The target is a DJ-1/PfpI domain-containing protein from a Nitrospinota bacterium.

Target sequence: MAKNILMVIAPENFRDEELNHPREEFLAKGADITIASTQKGVAAGMLGHKENVDNTLEDVAGKTFDAVVIVGGRGSPTHLWDNALLHDIVRRHLELGKLVCSICLSGAVLAKAGILKGVDATVWKEEDSLKVFSECGAHFIDKPVVVSGNIITGRGPFAAREFGQTIISELVN

Starting minibinder sequence: QLTIDELAEMIFEIAYTRFEAAGITDEEEQEQLAHDVVTEYAKLYKKAGDDLTDEEKARLTREATRRVLQ

All structures and binding effects described here are computed predictions, and none has been measured.

## Mutant 1: I4→M

I4, in the binder's first helix, rests against target D16, L47 and H49. I4→M is expected to weaken binding greatly, so the starting design stays.

Methionine keeps target D16 and H49 but loses L47, and a hydrogen bond from binder H35 to target W124 also disappears. Branched isoleucine probably fits this site better than a longer, more flexible chain.

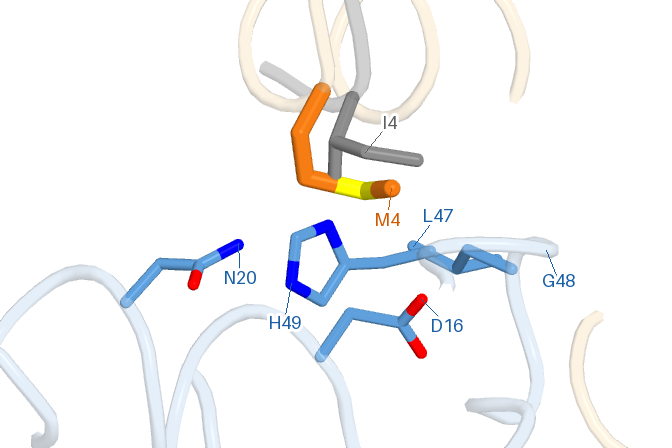
I4→M, with the old side chain in gray, the new one in orange, and target D16, N20, L47, G48 and H49 in blue. Throughout, dashed lines are the polar contacts of just the one model drawn; a bond that most other predictions lack is treated as absent in the text.

## Mutant 2: F12→L/E31→H

Binder F12 in helix 1 and E31 in helix 2 both lie against target F158. The binder with F12→L/E31→H is predicted to be a far weaker hit than the starting design and is dropped.

It cannot be placed reliably on the target, so its contacts are unknown. Changing two partners of target F158 at once may disrupt that patch, though either mutation could be responsible.

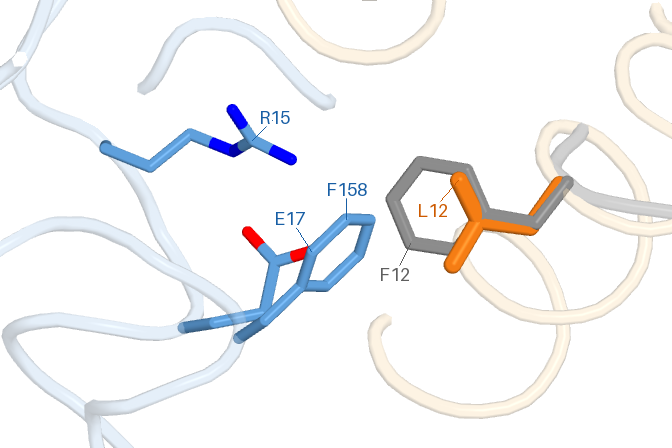
F12→L, overlaid on the earlier design's pose, with target R15, E17 and F158.

## Mutant 3: V38→Y/D50→Q

Binder V38 in helix 2 touches target R15 and M46, while binder D50, in a loop, forms a salt bridge with target K50. For predicted binding to the target, V38→Y/D50→Q is very harmful, and the starting design remains.

No dependable bound structure emerges. Tyrosine may be too large for valine's space, and neutral glutamine cannot form a salt bridge, but the two effects are not separated.

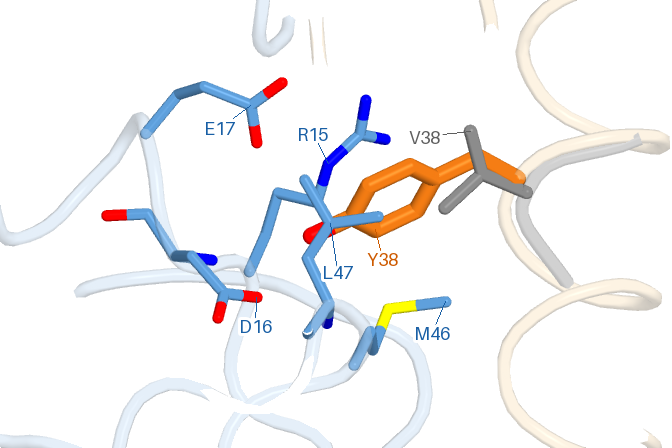
V38→Y, overlaid on the earlier design's pose, with target R15, D16, E17, M46 and L47.

## Mutant 4: Q32→H

Binder Q32 in helix 2 leans on target W124 and hydrogen-bonds to the backbone of target K125. With Q32→H, modelled binding is essentially unchanged relative to the starting design, which is retained.

Histidine preserves both interactions and adds packing against target K125, while binder H35 loses its hydrogen bond to target W124. The polar ring seems able to do the job of glutamine's amide without a net gain.

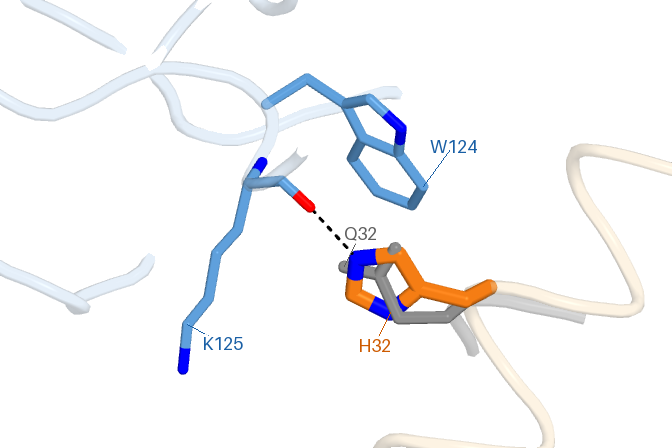
Q32→H beside target W124 and K125.

## Mutant 5: Q32→H/Y45→R

Binder Q32 contacts target W124 and the K125 backbone, and binder Y45, farther along helix 2, sits against target G48. Q32→H/Y45→R is likely an improvement in computed binding, and this mutant becomes the best design so far.

Binder H32 behaves as in mutant 4, while R45 trades the contact with target G48 for a hydrogen bond to the target L47 backbone. Because Q32→H alone is neutral, the gain points to Y45→R, at least alongside H32. A slender, flexible side chain may suit this stretch of target backbone better than an aromatic ring.

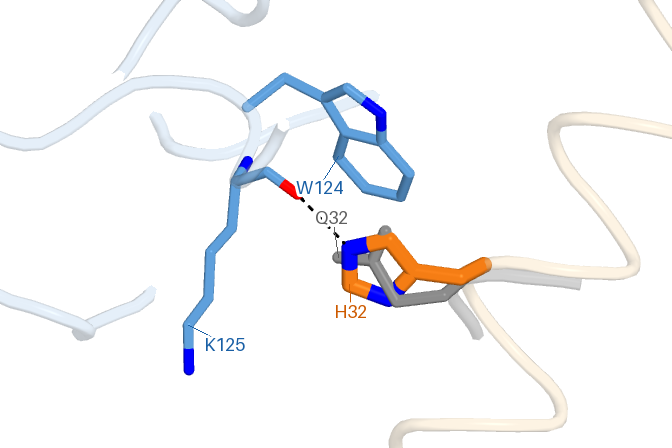
Q32→H in the double mutant, with target W124 and K125.

## Mutant 6: A8→V/H32→N

Binder A8 in helix 1 only grazes target E17 and L47. Binder H32 contacts target W124 and K125, hydrogen-bonding to the latter's backbone. A8→V/H32→N is expected to weaken binding sharply, leaving mutant 5 in place.

Valine makes no firmer contact than alanine. Asparagine loses the hydrogen bond and most of the packing, although binder T39 now meets target R74. Asparagine is probably too short to reach where glutamine and histidine do, and valine's lower helix propensity may add to the cost.

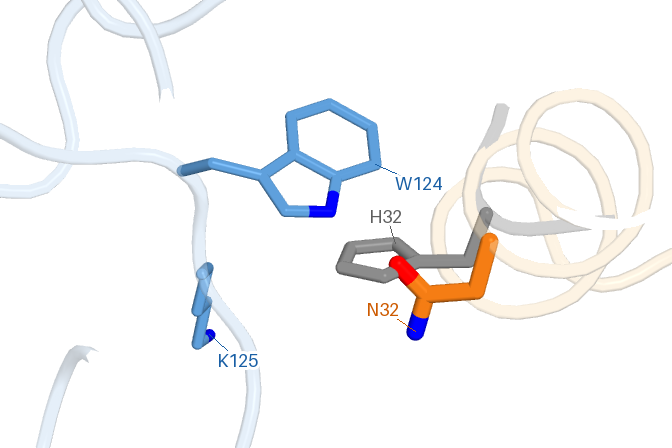
H32→N with target W124 and K125.

## Mutant 7: A8→G/Y41→F

Binder A8 lies at the fringe of target E17 and L47, and binder Y41 in helix 2 presses against that same leucine. The binder with A8→G/Y41→F is modelled as a weaker hit than the best design so far and is not kept.

Phenylalanine retains the contact with target L47, which glycine scarcely reaches. Binder T39 gains packing and a hydrogen bond with target R74, and binder R45 moves its backbone hydrogen bond from target L47 to G45. These contacts do not explain the decline, but glycine may destabilize helix 1.

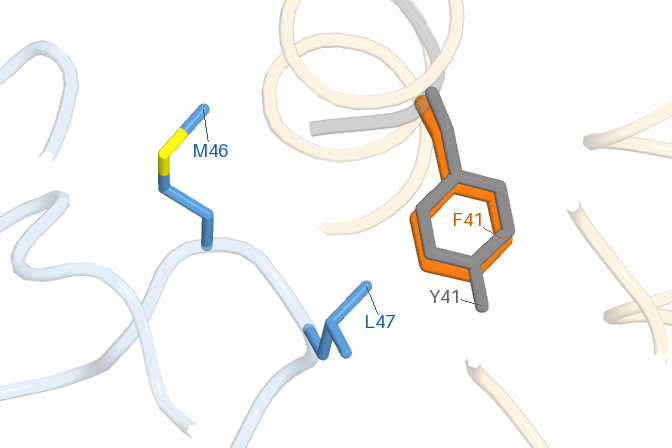
Y41→F with target M46 and L47.

## Mutant 8: E13→R

Binder E13 in helix 1 has no persistent contact with the target. For computed binding, E13→R is severely harmful, so the glutamate stays.

The mutant has no reliable placement, and contacts offer no explanation. Reversing the charge might disturb the binder's own fold or its longer-range electrostatic match with the target.

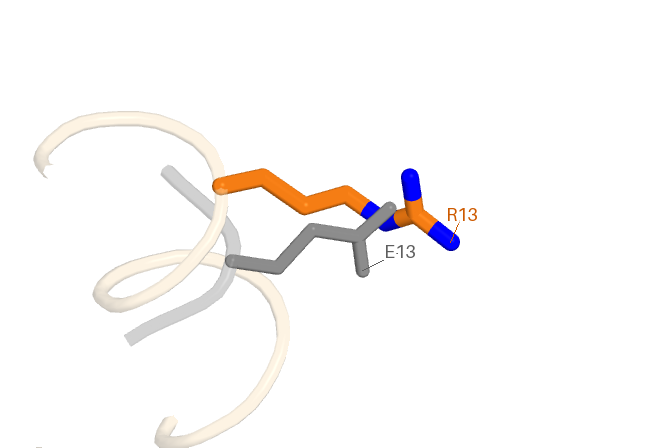
E13→R, overlaid on the earlier design's pose, with no target residue near enough to draw.

## Mutant 9: I4→V/L7→Q

Binder I4 touches target D16, L47 and H49, and binder L7, one helical turn away, also meets target L47. With I4→V/L7→Q, predicted binding deteriorates relative to the best design so far, which is still mutant 5.

Valine contacts target D16, E17 and H49 but not L47, and glutamine only brushes that leucine. Binder H35 regains its hydrogen bond to target W124. Reduced hydrophobic cover for target L47 is a plausible cause, as in mutant 1, though neither mutation is tested alone.

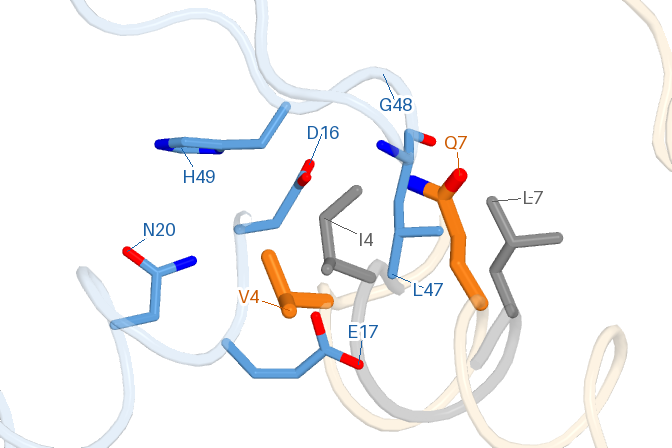
I4→V/L7→Q with target D16, E17, N20, L47, G48 and H49.

## Mutant 10: L7→V/R18→E

In the binder's first helix, L7 rests on target L47, while R18 makes no lasting target contact. L7→V/R18→E is likely an improvement in modelled binding, and both mutations are carried forward.

Valine hardly reaches target L47, and binder E18 has no steady target partner. Elsewhere, binder I4 and R45 gain packing on target G48, binder E31 meets target W124, and binder R45 loses its hydrogen bond to target L47. The smaller valine may let the helices settle differently, or the charge reversal may act at a distance; the credit cannot be assigned.

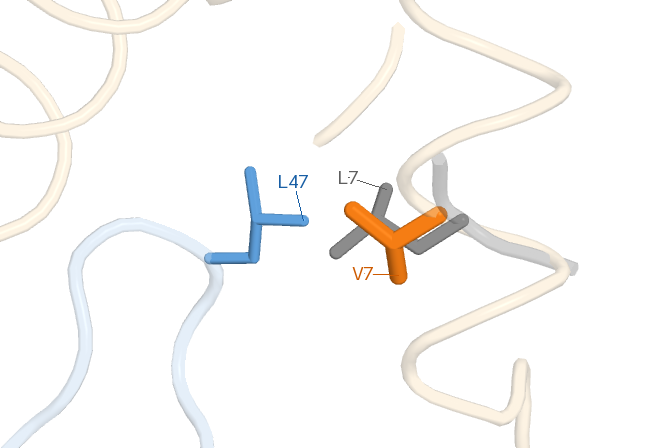
L7→V beside target L47.

## Mutant 11: H32→N/A42→S

Binder H32 engages target W124 and the K125 backbone, and binder A42 in helix 2 sits on target M46. H32→N/A42→S is expected to weaken binding, so mutant 10 remains the best design so far.

Serine keeps its packing and adds hydrogen bonds to target N13 and the M46 backbone. Target L47 gains contact with binder R45 but loses binder V38. Asparagine again falls short of target W124 and K125, a loss that may outweigh the new hydrogen bonds.

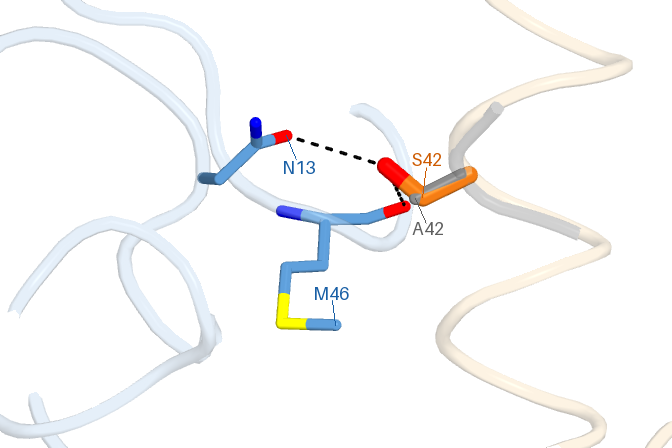
A42→S with target N13 and M46.

## Mutant 12: A8→Y/E31→K

Binder A8 makes only glancing contact with target E17 and L47, while binder E31 lies against target W124 and F158. The binder with A8→Y/E31→K is predicted to be a much weaker hit than the best design so far and is discarded.

Its position on the target is too uncertain to read contacts from. Tyrosine may crowd a space suited to alanine, and lysine reverses a charge within the interface. Either could account for the result.

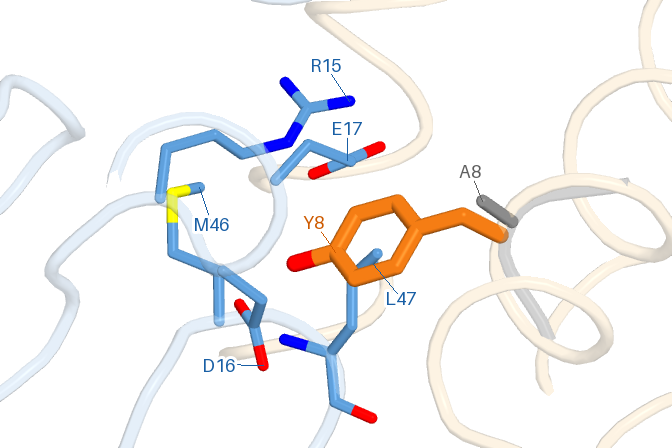
A8→Y, overlaid on the earlier design's pose, with target R15, D16, E17, M46 and L47.

## Mutant 13: E28→A/V38→I

Binder E28 in helix 2 forms a salt bridge with target K125 but also lies near the negatively charged target D142. Binder V38 contacts target R15, M46 and L47. For modelled binding, E28→A/V38→I is harmful, and neither mutation is kept.

Alanine has no stable target contact, and isoleucine keeps target R15 and L47 but loses M46. The salt bridge may be worth more than the relief from repulsion, or isoleucine may fit less well than valine.

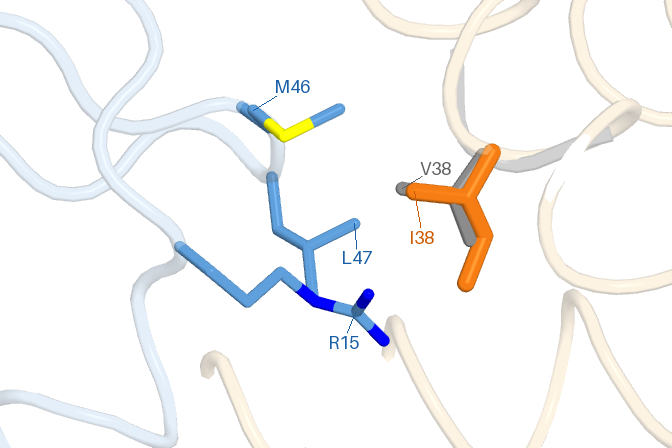
V38→I with target R15, M46 and L47.

## Mutant 14: D5→G

Binder D5 in helix 1 hydrogen-bonds to target H21 and sits near the like charge of target E24. With D5→G, predicted binding deteriorates steeply relative to the best design so far, so the aspartate stays.

No trustworthy complex is obtained. Glycine removes the hydrogen-bonding side chain and tends to loosen helices, and either effect could exceed the benefit of removing the repulsion.

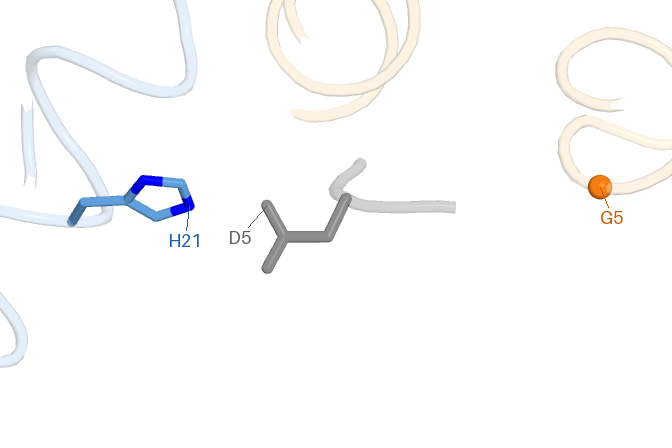
D5→G, overlaid on the earlier design's pose, with target H21.

## Mutant 15: H35→F

Binder H35, midway along helix 2, touches target W124 and P157. H35→F is likely an improvement in predicted binding and joins the best design so far.

Phenylalanine keeps both contacts and adds target R74 and C104. Binder T39 gains a hydrogen bond to target R74, while binder E31 loses contact with target W124. Histidine makes no hydrogen bond to the target in mutant 10, so a larger, nonpolar ring probably fills this pocket better at little cost.

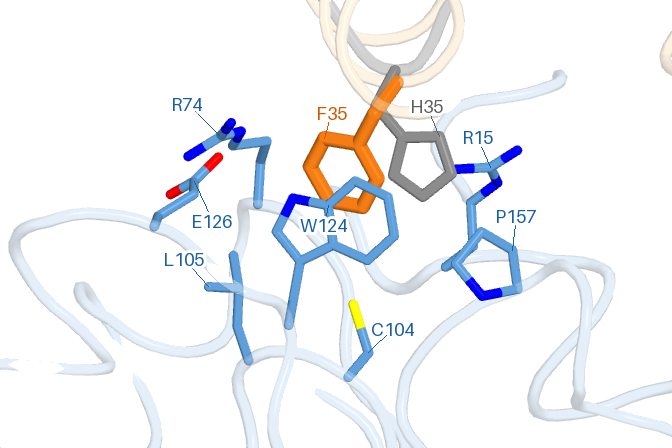
H35→F with target R15, R74, C104, L105, W124, E126 and P157.

## Mutant 16: A34→I/R45→M

In the binder's second helix, A34 just reaches target F158 and R45 rests on target G48. A34→I/R45→M is expected to leave binding about as it is, and mutant 15 is retained.

Isoleucine now packs against target F158, and methionine against target L47 and G48. The added contacts bring no clear gain. Both positions may tolerate these hydrophobic side chains, or opposing effects may cancel.

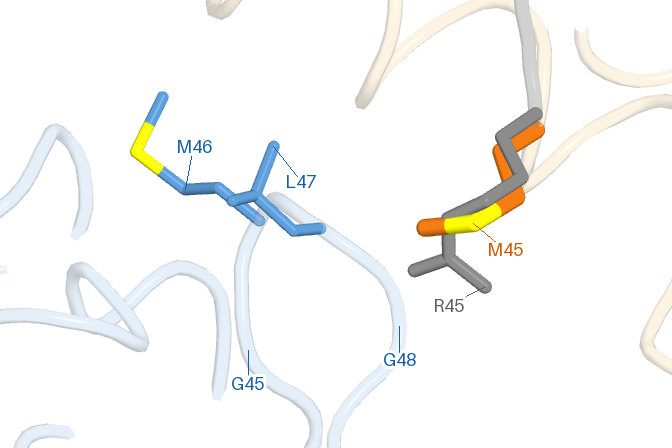
R45→M with target G45, M46, L47 and G48.

## Mutant 17: A34→K/Y41→I

Binder A34 lightly touches target F158, and binder Y41 lies on target L47. The binder with A34→K/Y41→I is computed to be a weaker hit than the best design so far and is set aside.

Lysine packs against target F158, but isoleucine has no steady target contact, and binder I4 and R45 both lose target G48. Tyrosine and phenylalanine each reach target L47 from position 41, so losing the ring is a plausible cause, though lysine may contribute.

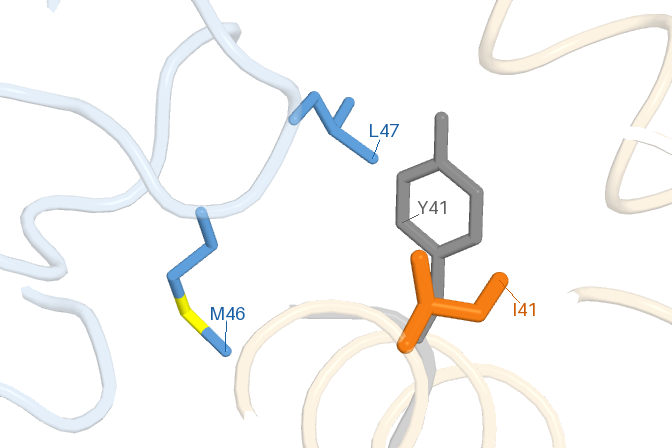
Y41→I with target M46 and L47.

## The overall best design

Mutant 15 is the overall best. It carries L7→V/R18→E/Q32→H/H35→F/Y45→R and is predicted to bind far better than the starting design.

Final sequence: QLTIDEVAEMIFEIAYTEFEAAGITDEEEQEHLAFDVVTEYAKLRKKAGDDLTDEEKARLTREATRRVLQ

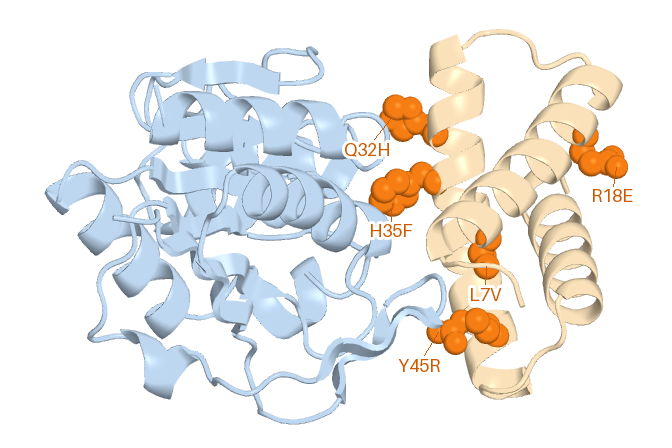
The whole final complex, with the target in pale blue, the binder in pale orange and side chains that differ from the start as orange spheres.

## What this target wants from a binder

On helix 2, the predictions favor a nonpolar aromatic ring at binder position 35, against target R74, C104, W124 and P157. Position 32 suits histidine or glutamine, both long enough to hydrogen-bond to the target K125 backbone. Around target M46, L47 and G48, the favored binder residues are isoleucine at 4, compact valine at 38, an aromatic ring at 41 and a flexible chain such as arginine at 45. Binder F12 and E31 cover target F158.

Polar contacts complete the modelled interface. Binder D5 and T39 hydrogen-bond to target H21 and R74, and binder E28, D36, K46 and D50 form salt bridges with target K125, R74, E12 and K50, respectively.

The predictions argue most directly against methionine at binder position 4, glycine at 5 and arginine at 13. With less certainty, because the mutations come in pairs, they also disfavor replacing alanine at 8, shortening 32 to asparagine, enlarging 38, removing the ring at 41, changing 12 and 31 together, and giving up the salt bridges at 28 and 50.